# A Minibinder on the Helices of an Arc Family Protein

A histidine, the only one in its chain, sat at the edge of a greasy strip of leucines and isoleucines. That strip was the site for a 63-residue minibinder, and it belonged to an Arc family DNA-binding protein from Acetobacter, possibly just one domain of it.

The target: MSESDSQFRIRLPSPLKAKVEKSAADNGRSLNSEIVIRLAREPTDNGKLMDFLREEAAELEAQIPGIKWELDQAHKRLGEMITTLTETDQPVTDDKIALLQTQTRFYRARLEEAESRLRRIRRVIEE

The starting binder: MKKQLKKLWDLYESIKFDREIDFRLIDLFMRAVEILVDNGLKDSEELEETLNEIEEIIKEKPQ

Structure prediction before any mutation:
Amino acid sequence: MSESDSQFRIRLPSPLKAKVEKSAADNGRSLNSEIVIRLAREPTDNGKLMDFLREEAAELEAQIPGIKWELDQAHKRLGEMITTLTETDQPVTDDKIALLQTQTRFYRARLEEAESRLRRIRRVIEE
Amino acid sequence: MKKQLKKLWDLYESIKFDREIDFRLIDLFMRAVEILVDNGLKDSEELEETLNEIEEIIKEKPQ
Repeated sequence: MSESDSQFRIRLPSPLKAKVEKSAADNGRSLNSEIVIRLAREPTDNGKLMDFLREEAAELEAQIPGIKWELDQAHKRLGEMITTLTETDQPVTDDKIALLQTQTRFYRARLEEAESRLRRIRRVIEE
Repeated sequence: MKKQLKKLWDLYESIKFDREIDFRLIDLFMRAVEILVDNGLKDSEELEETLNEIEEIIKEKPQ
């Protein structure tokens, strides 16, 4: 460690410390050198990873409007069902209700997953 | 029209133009419709409980 280096103290969980110590030994380096090398790898060697993440974000951004549109259609169908119940003797069928419930749960889960993944990707890309 | 059906309709009308409706509300409205259809559009205790849950969520949201 050169005189220009700074020191700080961190706590590592024992399993992680053991893993890094093993990796350092396997690579013929001190624990300090192994940590420095691992931290130094991320900023400049991540160009292809960043390109991949940007492409994944763009795909999610393209998918989300369609998922939101399907949920908006489900909301409109729900309104039509309620209106039908108030205006006619012909109630909405159980099969139609069950299909709408299934579709809504499916697209809600897809939306929540897509938005969560997009937020996590954006956090990495935008630092 | 039955009391609970009218209440369901009034509650839906109060929120039907919101673009960002809470999905808990959508699920509960669908459940209310299912209960009504299963009971031949008659009032029931199960429907009353569902309507009360809808009202509570609507009251939580600022306008």

All the structures and binding effects here were predicted by computer, not measured at the bench.

As we go, residues numbered up to 63 belong to the binder, and higher numbers to the target. Initially, the binder's first helix lay along the stretch from His75 to Thr86, while its second reached across Leu78, Ile82 and Ile97 to Arg108. Each variant was built on the best design so far, the reference, and compared with it.

## The hydrophobic strip and its rim

We began with Leu5 to Tyr and Val33 to Ala, which came out far behind in the prediction. Leu5 had rested on Leu85 and Thr86, and Val33 on Ile82, Leu85 and Ile97. The variant could not be placed reliably, perhaps because one side chain crowded the strip while the other left a hollow.

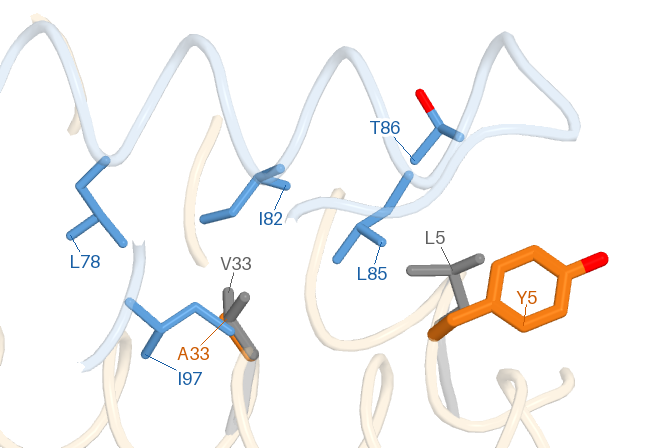
Val33 to Ala and Leu5 to Tyr are overlaid on the reference pose near Ile82, Leu85, Thr86 and Ile97, with old side chains gray, new ones orange and target residues blue. Here and below, any dashes link polar atoms that lie close in one sampled model; the text goes by what most predictions agree on, which may be fewer bonds.

With Leu5 to Ile and Ile26 to Val, predicted affinity increased. Ile5 kept Thr86 but let go of Leu85. Ile26 had only grazed Leu78 and Thr104, whereas Val26 settled against His75, and Tyr12 lost its packing on His75 and Leu78. These exchanges did not clearly explain the gain, but the variant became the reference.

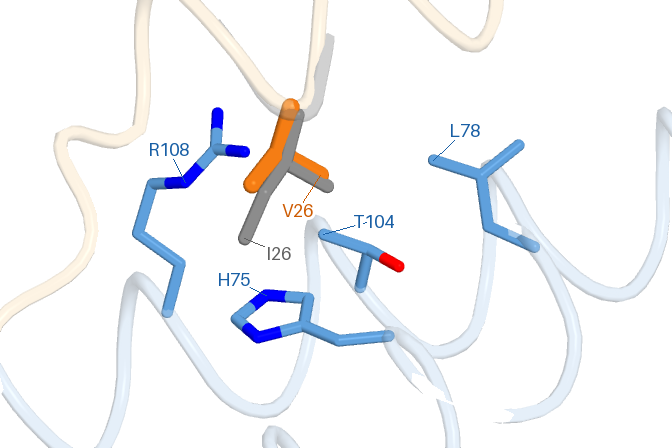
Ile26 to Val is shown with His75, Leu78, Thr104 and Arg108.

Phe23 to Leu with Glu34 to Asn was computed to be strongly unfavorable. Phe23 had covered Leu71, Arg108 and Leu111, and Glu34 had hydrogen-bonded to Gln101. Both replacements were smaller, but with no trustworthy pose, we could not see which mattered.

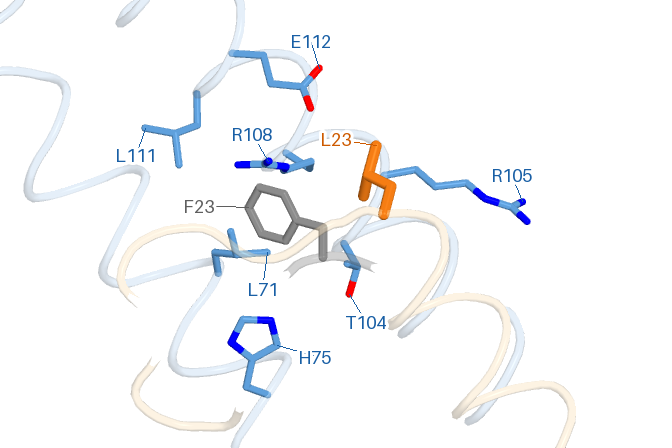
Phe23 to Leu is shown with Leu71, Arg108 and Leu111.

## The middle of the second helix

Predicted affinity decreased sharply with Met30 to Gly and Val33 to Met, and no dependable complex emerged. Met30 had filled the space among Leu78, Leu100, Gln101 and Thr104. Glycine offers no side chain and tends to weaken helices, while methionine may have fitted poorly where valine met Leu85 and Ile97.

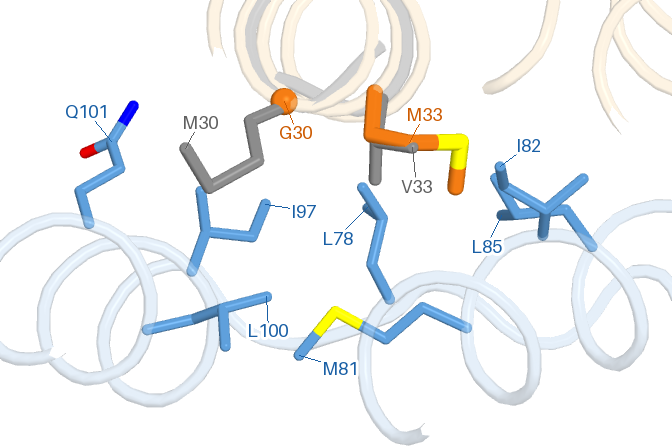
Met30 to Gly and Val33 to Met are overlaid on the reference pose near Leu78, Leu85, Ile97 and Leu100.

Glu34 to Tyr, on its own, was expected to hurt badly. It replaced the hydrogen-bonding partner of Gln101 with a bulky phenol, and the binder's placement became uncertain. The old contact alone did not explain so large an effect.

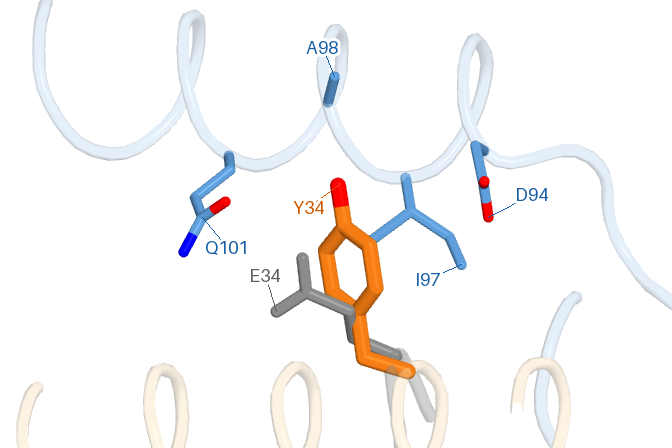
Glu34 to Tyr is shown with Asp94, Ile97 and Gln101.

Ile21 to Gly with Val33 to Met also fell far behind in the prediction, without a credible pose. Ile21 had leaned on His75 from a loop, which glycine may have loosened. Methionine again replaced the valine facing Leu85 and Ile97, but the two effects could not be separated.

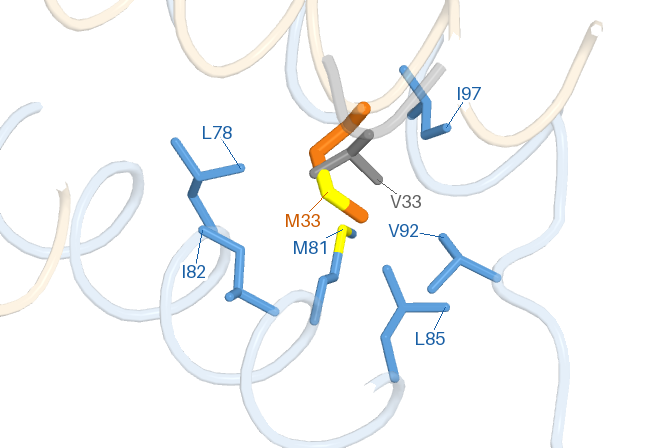
Val33 to Met is shown with Met81, Ile82, Leu85 and Ile97.

Met30 to Phe with Glu34 to Phe was computed to be favorable and was carried forward. Phe30 kept all of methionine's partners and added Ile97. Phe34 traded the Gln101 hydrogen bond for packing on Ile97 and Ala98. Elsewhere, Asp27 gained a salt bridge to Arg105, although Arg19 approached the like-charged Lys68. Fuller hydrophobic coverage was a plausible reason for the gain, with neither ring tested alone.

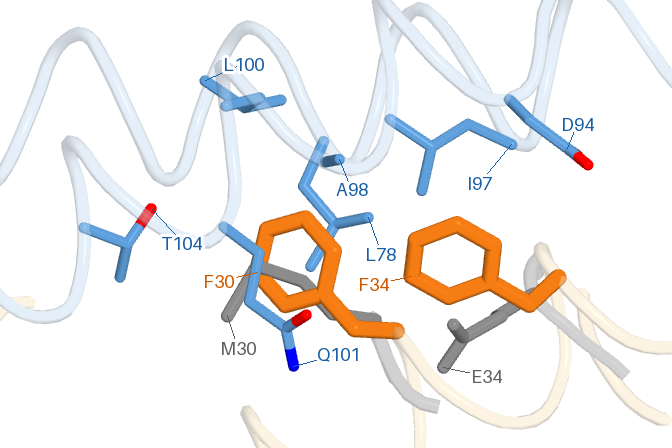
Met30 to Phe and Glu34 to Phe are shown with Leu78, Ile97, Ala98, Leu100 and Gln101.

## The polar edges and their neighbors

Phe23 to Asn with Phe34 to Gln came out ahead in the prediction, giving us a new reference. Asn23 still lay against Arg108 and now hydrogen-bonded to it, while Gln34 left Ile97 and Ala98 to bond with Asp94. Neutral amides probably suited these charged edges, even though the Asp27 bridge to Arg105 and the Phe17 contact with His75 disappeared.

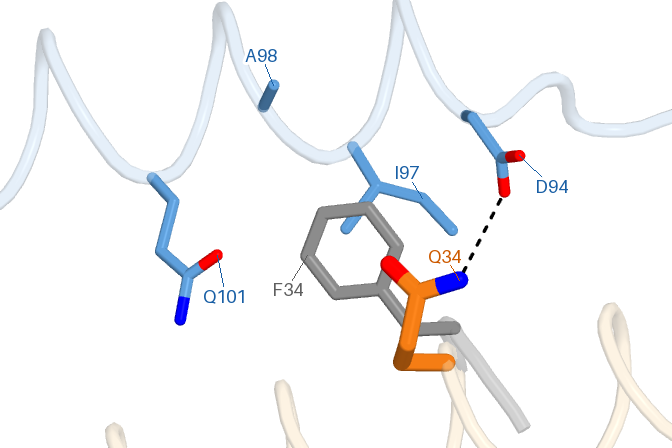
Phe34 to Gln is shown with Asp94, Ile97, Ala98 and Gln101.

Ile21 to Gly with Val33 to Trp was expected to hurt severely, and the binder found no convincing position. Glycine again removed the side chain that touched His75. Tryptophan may have been too large for valine's place among Met81, Leu85 and Ile97.

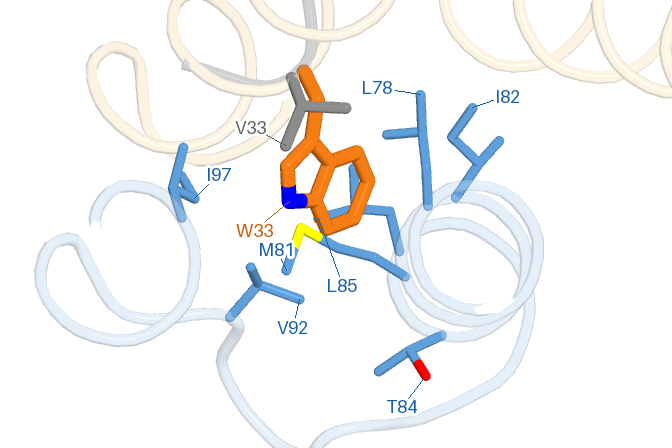
Val33 to Trp is overlaid on the reference pose near Met81, Ile82, Leu85 and Ile97.

With Val37 to Asp and Leu41 to Gln, predicted affinity decreased. Val37 had packed on Val92 and Ile97. Asp37 touched Thr93 and Ile97 and hydrogen-bonded to the Val92 backbone, but it brought a negative charge close to Asp94. Gln41 made firmer contact with Leu85 than leucine had. Repulsion may have outweighed the new contacts, and we kept the reference.

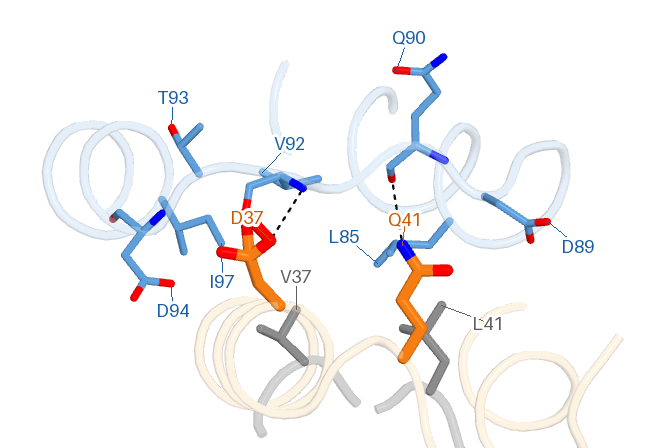
Val37 to Asp and Leu41 to Gln are shown with Leu85, Val92, Asp94 and Ile97.

## Around Leu85 and along the first helix

Leu36 to Tyr, a single mutation, was expected to help and entered the reference. Leucine had scarcely reached Leu85, whereas the longer aromatic side chain packed against it. Lys2 also gained hydrogen bonds to the backbone of Leu85 and Thr88, plus a salt bridge to Asp89. Val26 lost His75 and Val37 lost Val92, so the benefit may have involved a small shift of the whole binder.

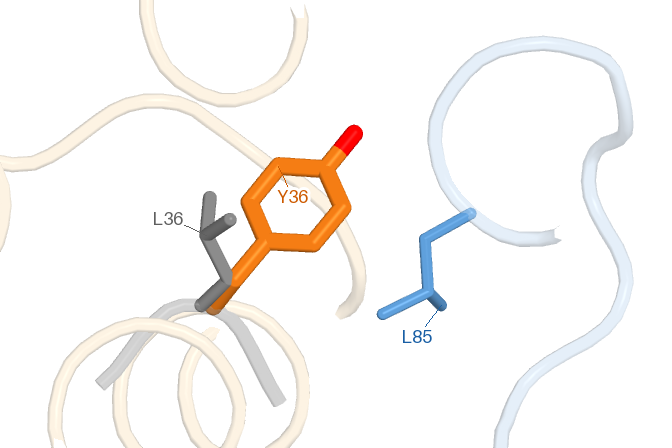
Leu36 to Tyr is shown with Leu85.

Tyr12 to Leu with Gln34 to Val came out behind in the prediction. Tyr12 had hydrogen-bonded to the His75 backbone and covered Gly79 and Ile82, which leucine only brushed. Val34 exchanged the Asp94 bond for packing on Ile97, while Val33 lost Met81 and Val37 lost Ile97. A glycine leaves room on a helix surface, and leucine probably filled it less well than a ring.

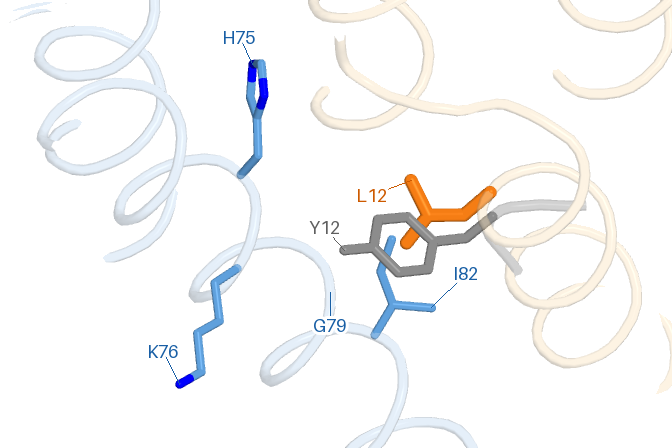
Tyr12 to Leu is shown with His75, Gly79 and Ile82.

Lys6 to Arg with Gln34 to Phe left predicted affinity about the same, so the reference stood. Arginine rested on Thr86 as lysine had. Phe34 gave up the hydrogen bond but packed on Asp94, Ile97 and Ala98, suggesting that either kind of contact could serve here.

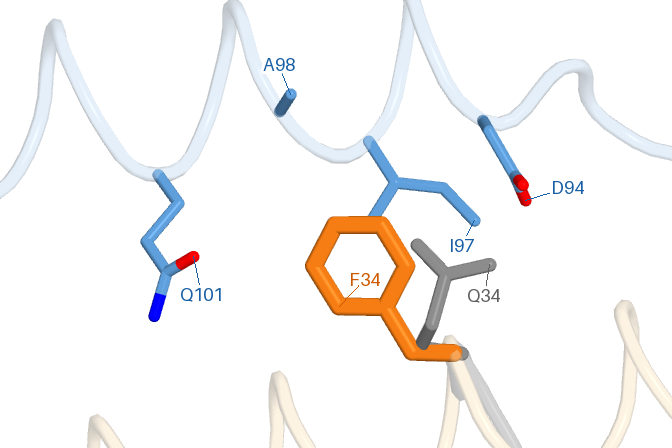
Gln34 to Phe is shown with Asp94, Ile97 and Ala98.

Tyr12 to Phe with Leu41 to Gly was computed to be roughly neutral and was not adopted. Phe12 lost the bond to His75, kept Gly79 and Ile82, and added Leu78. Gly41 gave up leucine's contacts with Asp89 and Pro91. Unless the effects canceled, the ring at position 12 mattered more than its hydroxyl.

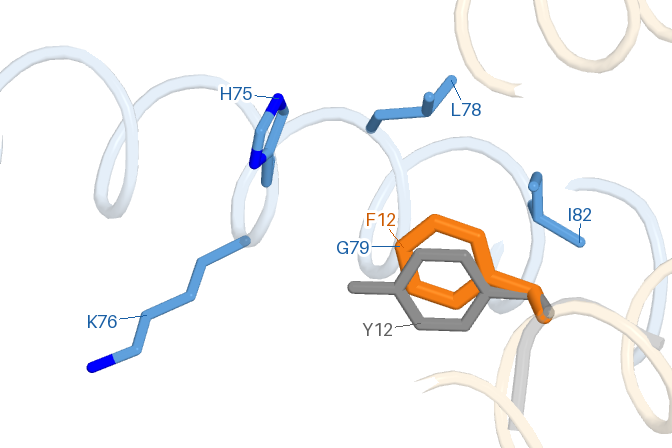
Tyr12 to Phe is shown with His75, Leu78, Gly79 and Ile82.

## The aromatic face of the second helix

Val26 to Ala with Phe30 to Met was computed to be strongly unfavorable. Met30 touched the same residues as phenylalanine, and Ala26, like valine, made only glancing contacts. Elsewhere, Lys6 lost Thr86 and Arg19 lost Leu111, while Trp9 gained Thr86 and Phe29 gained Leu78. Shrinking both side chains may have loosened the fit, but the contacts did not explain the size of the drop.

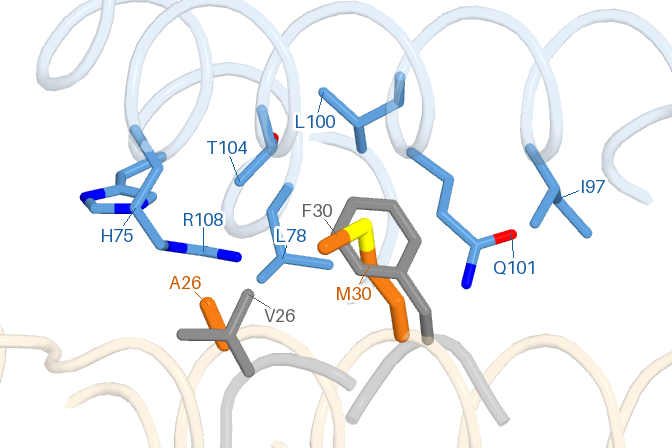
Phe30 to Met and Val26 to Ala are shown with His75, Leu78, Leu100 and Thr104.

Lys6 to Met with Tyr36 to Phe came out about level in the prediction, leaving the reference in place. Met6 still touched Thr86 and Phe36 still covered Leu85, although Val33 lost Ile82. Neither the charge at position 6 nor the hydroxyl at 36 appeared essential.

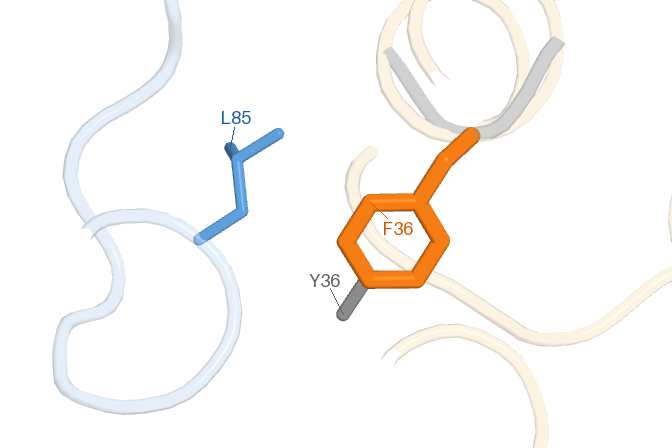
Tyr36 to Phe is shown with Leu85.

Predicted affinity decreased steeply with Phe30 to Asn and Tyr36 to Phe, and the complex could not be modelled with confidence. Since Phe36 had just been tolerated, suspicion fell on Asn30. A short polar amide was probably a poor substitute for the ring packed against Leu78, Leu100, Gln101 and Thr104.

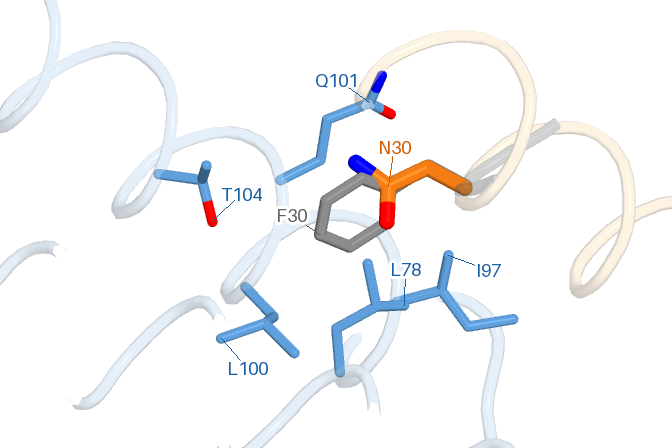
Phe30 to Asn is overlaid on the reference pose near Leu78, Leu100, Gln101 and Thr104.

## What this target wants

The best design was the one that introduced Tyr36, and it also carried Ile5, Asn23, Val26, Phe30 and Gln34. It came out far ahead of the start in the prediction, with a confidently modelled interface.

Its sequence: MKKQIKKLWDLYESIKFDREIDNRLVDLFFRAVQIYVDNGLKDSEELEETLNEIEEIIKEKPQ

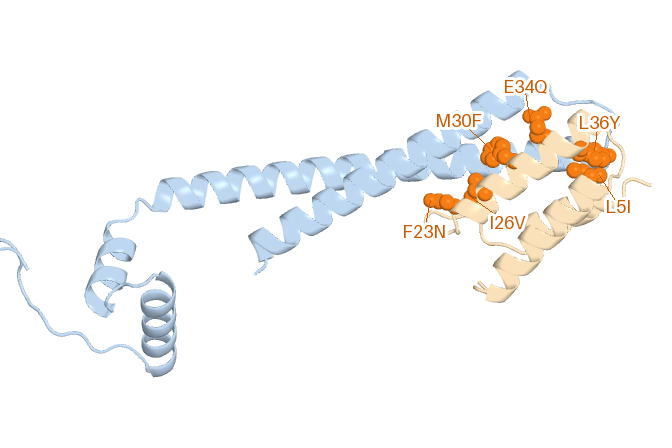
The whole final complex is shown with the target pale blue, the binder pale orange and the side chains that differ from the start as orange spheres.

The predictions favored a hydrophobic center, with phenylalanine at binder position 30 against Leu78 and Leu100, and valines at 33 and 37 against Leu85 and Ile97. They favored aromatic rings at 12, over Gly79 and Ile82, and at 36, over Leu85, with the hydroxyls apparently optional. Ile5 and Trp9 covered more of the strip.

At the edges, the favored design paired Asn23 with Arg108, Asp27 with Arg105 and Arg108, and Lys2 with Asp89. Position 34 accepted glutamine or phenylalanine, although tyrosine was computed to be very unfavorable in an earlier background.

The predictions argued against glycine or a small polar residue at 30, resizing Val33, glycine at 21, leucine at 12, and an acid at 37 beside Asp94. Each of those warnings came from paired mutations, so the blame remained an inference.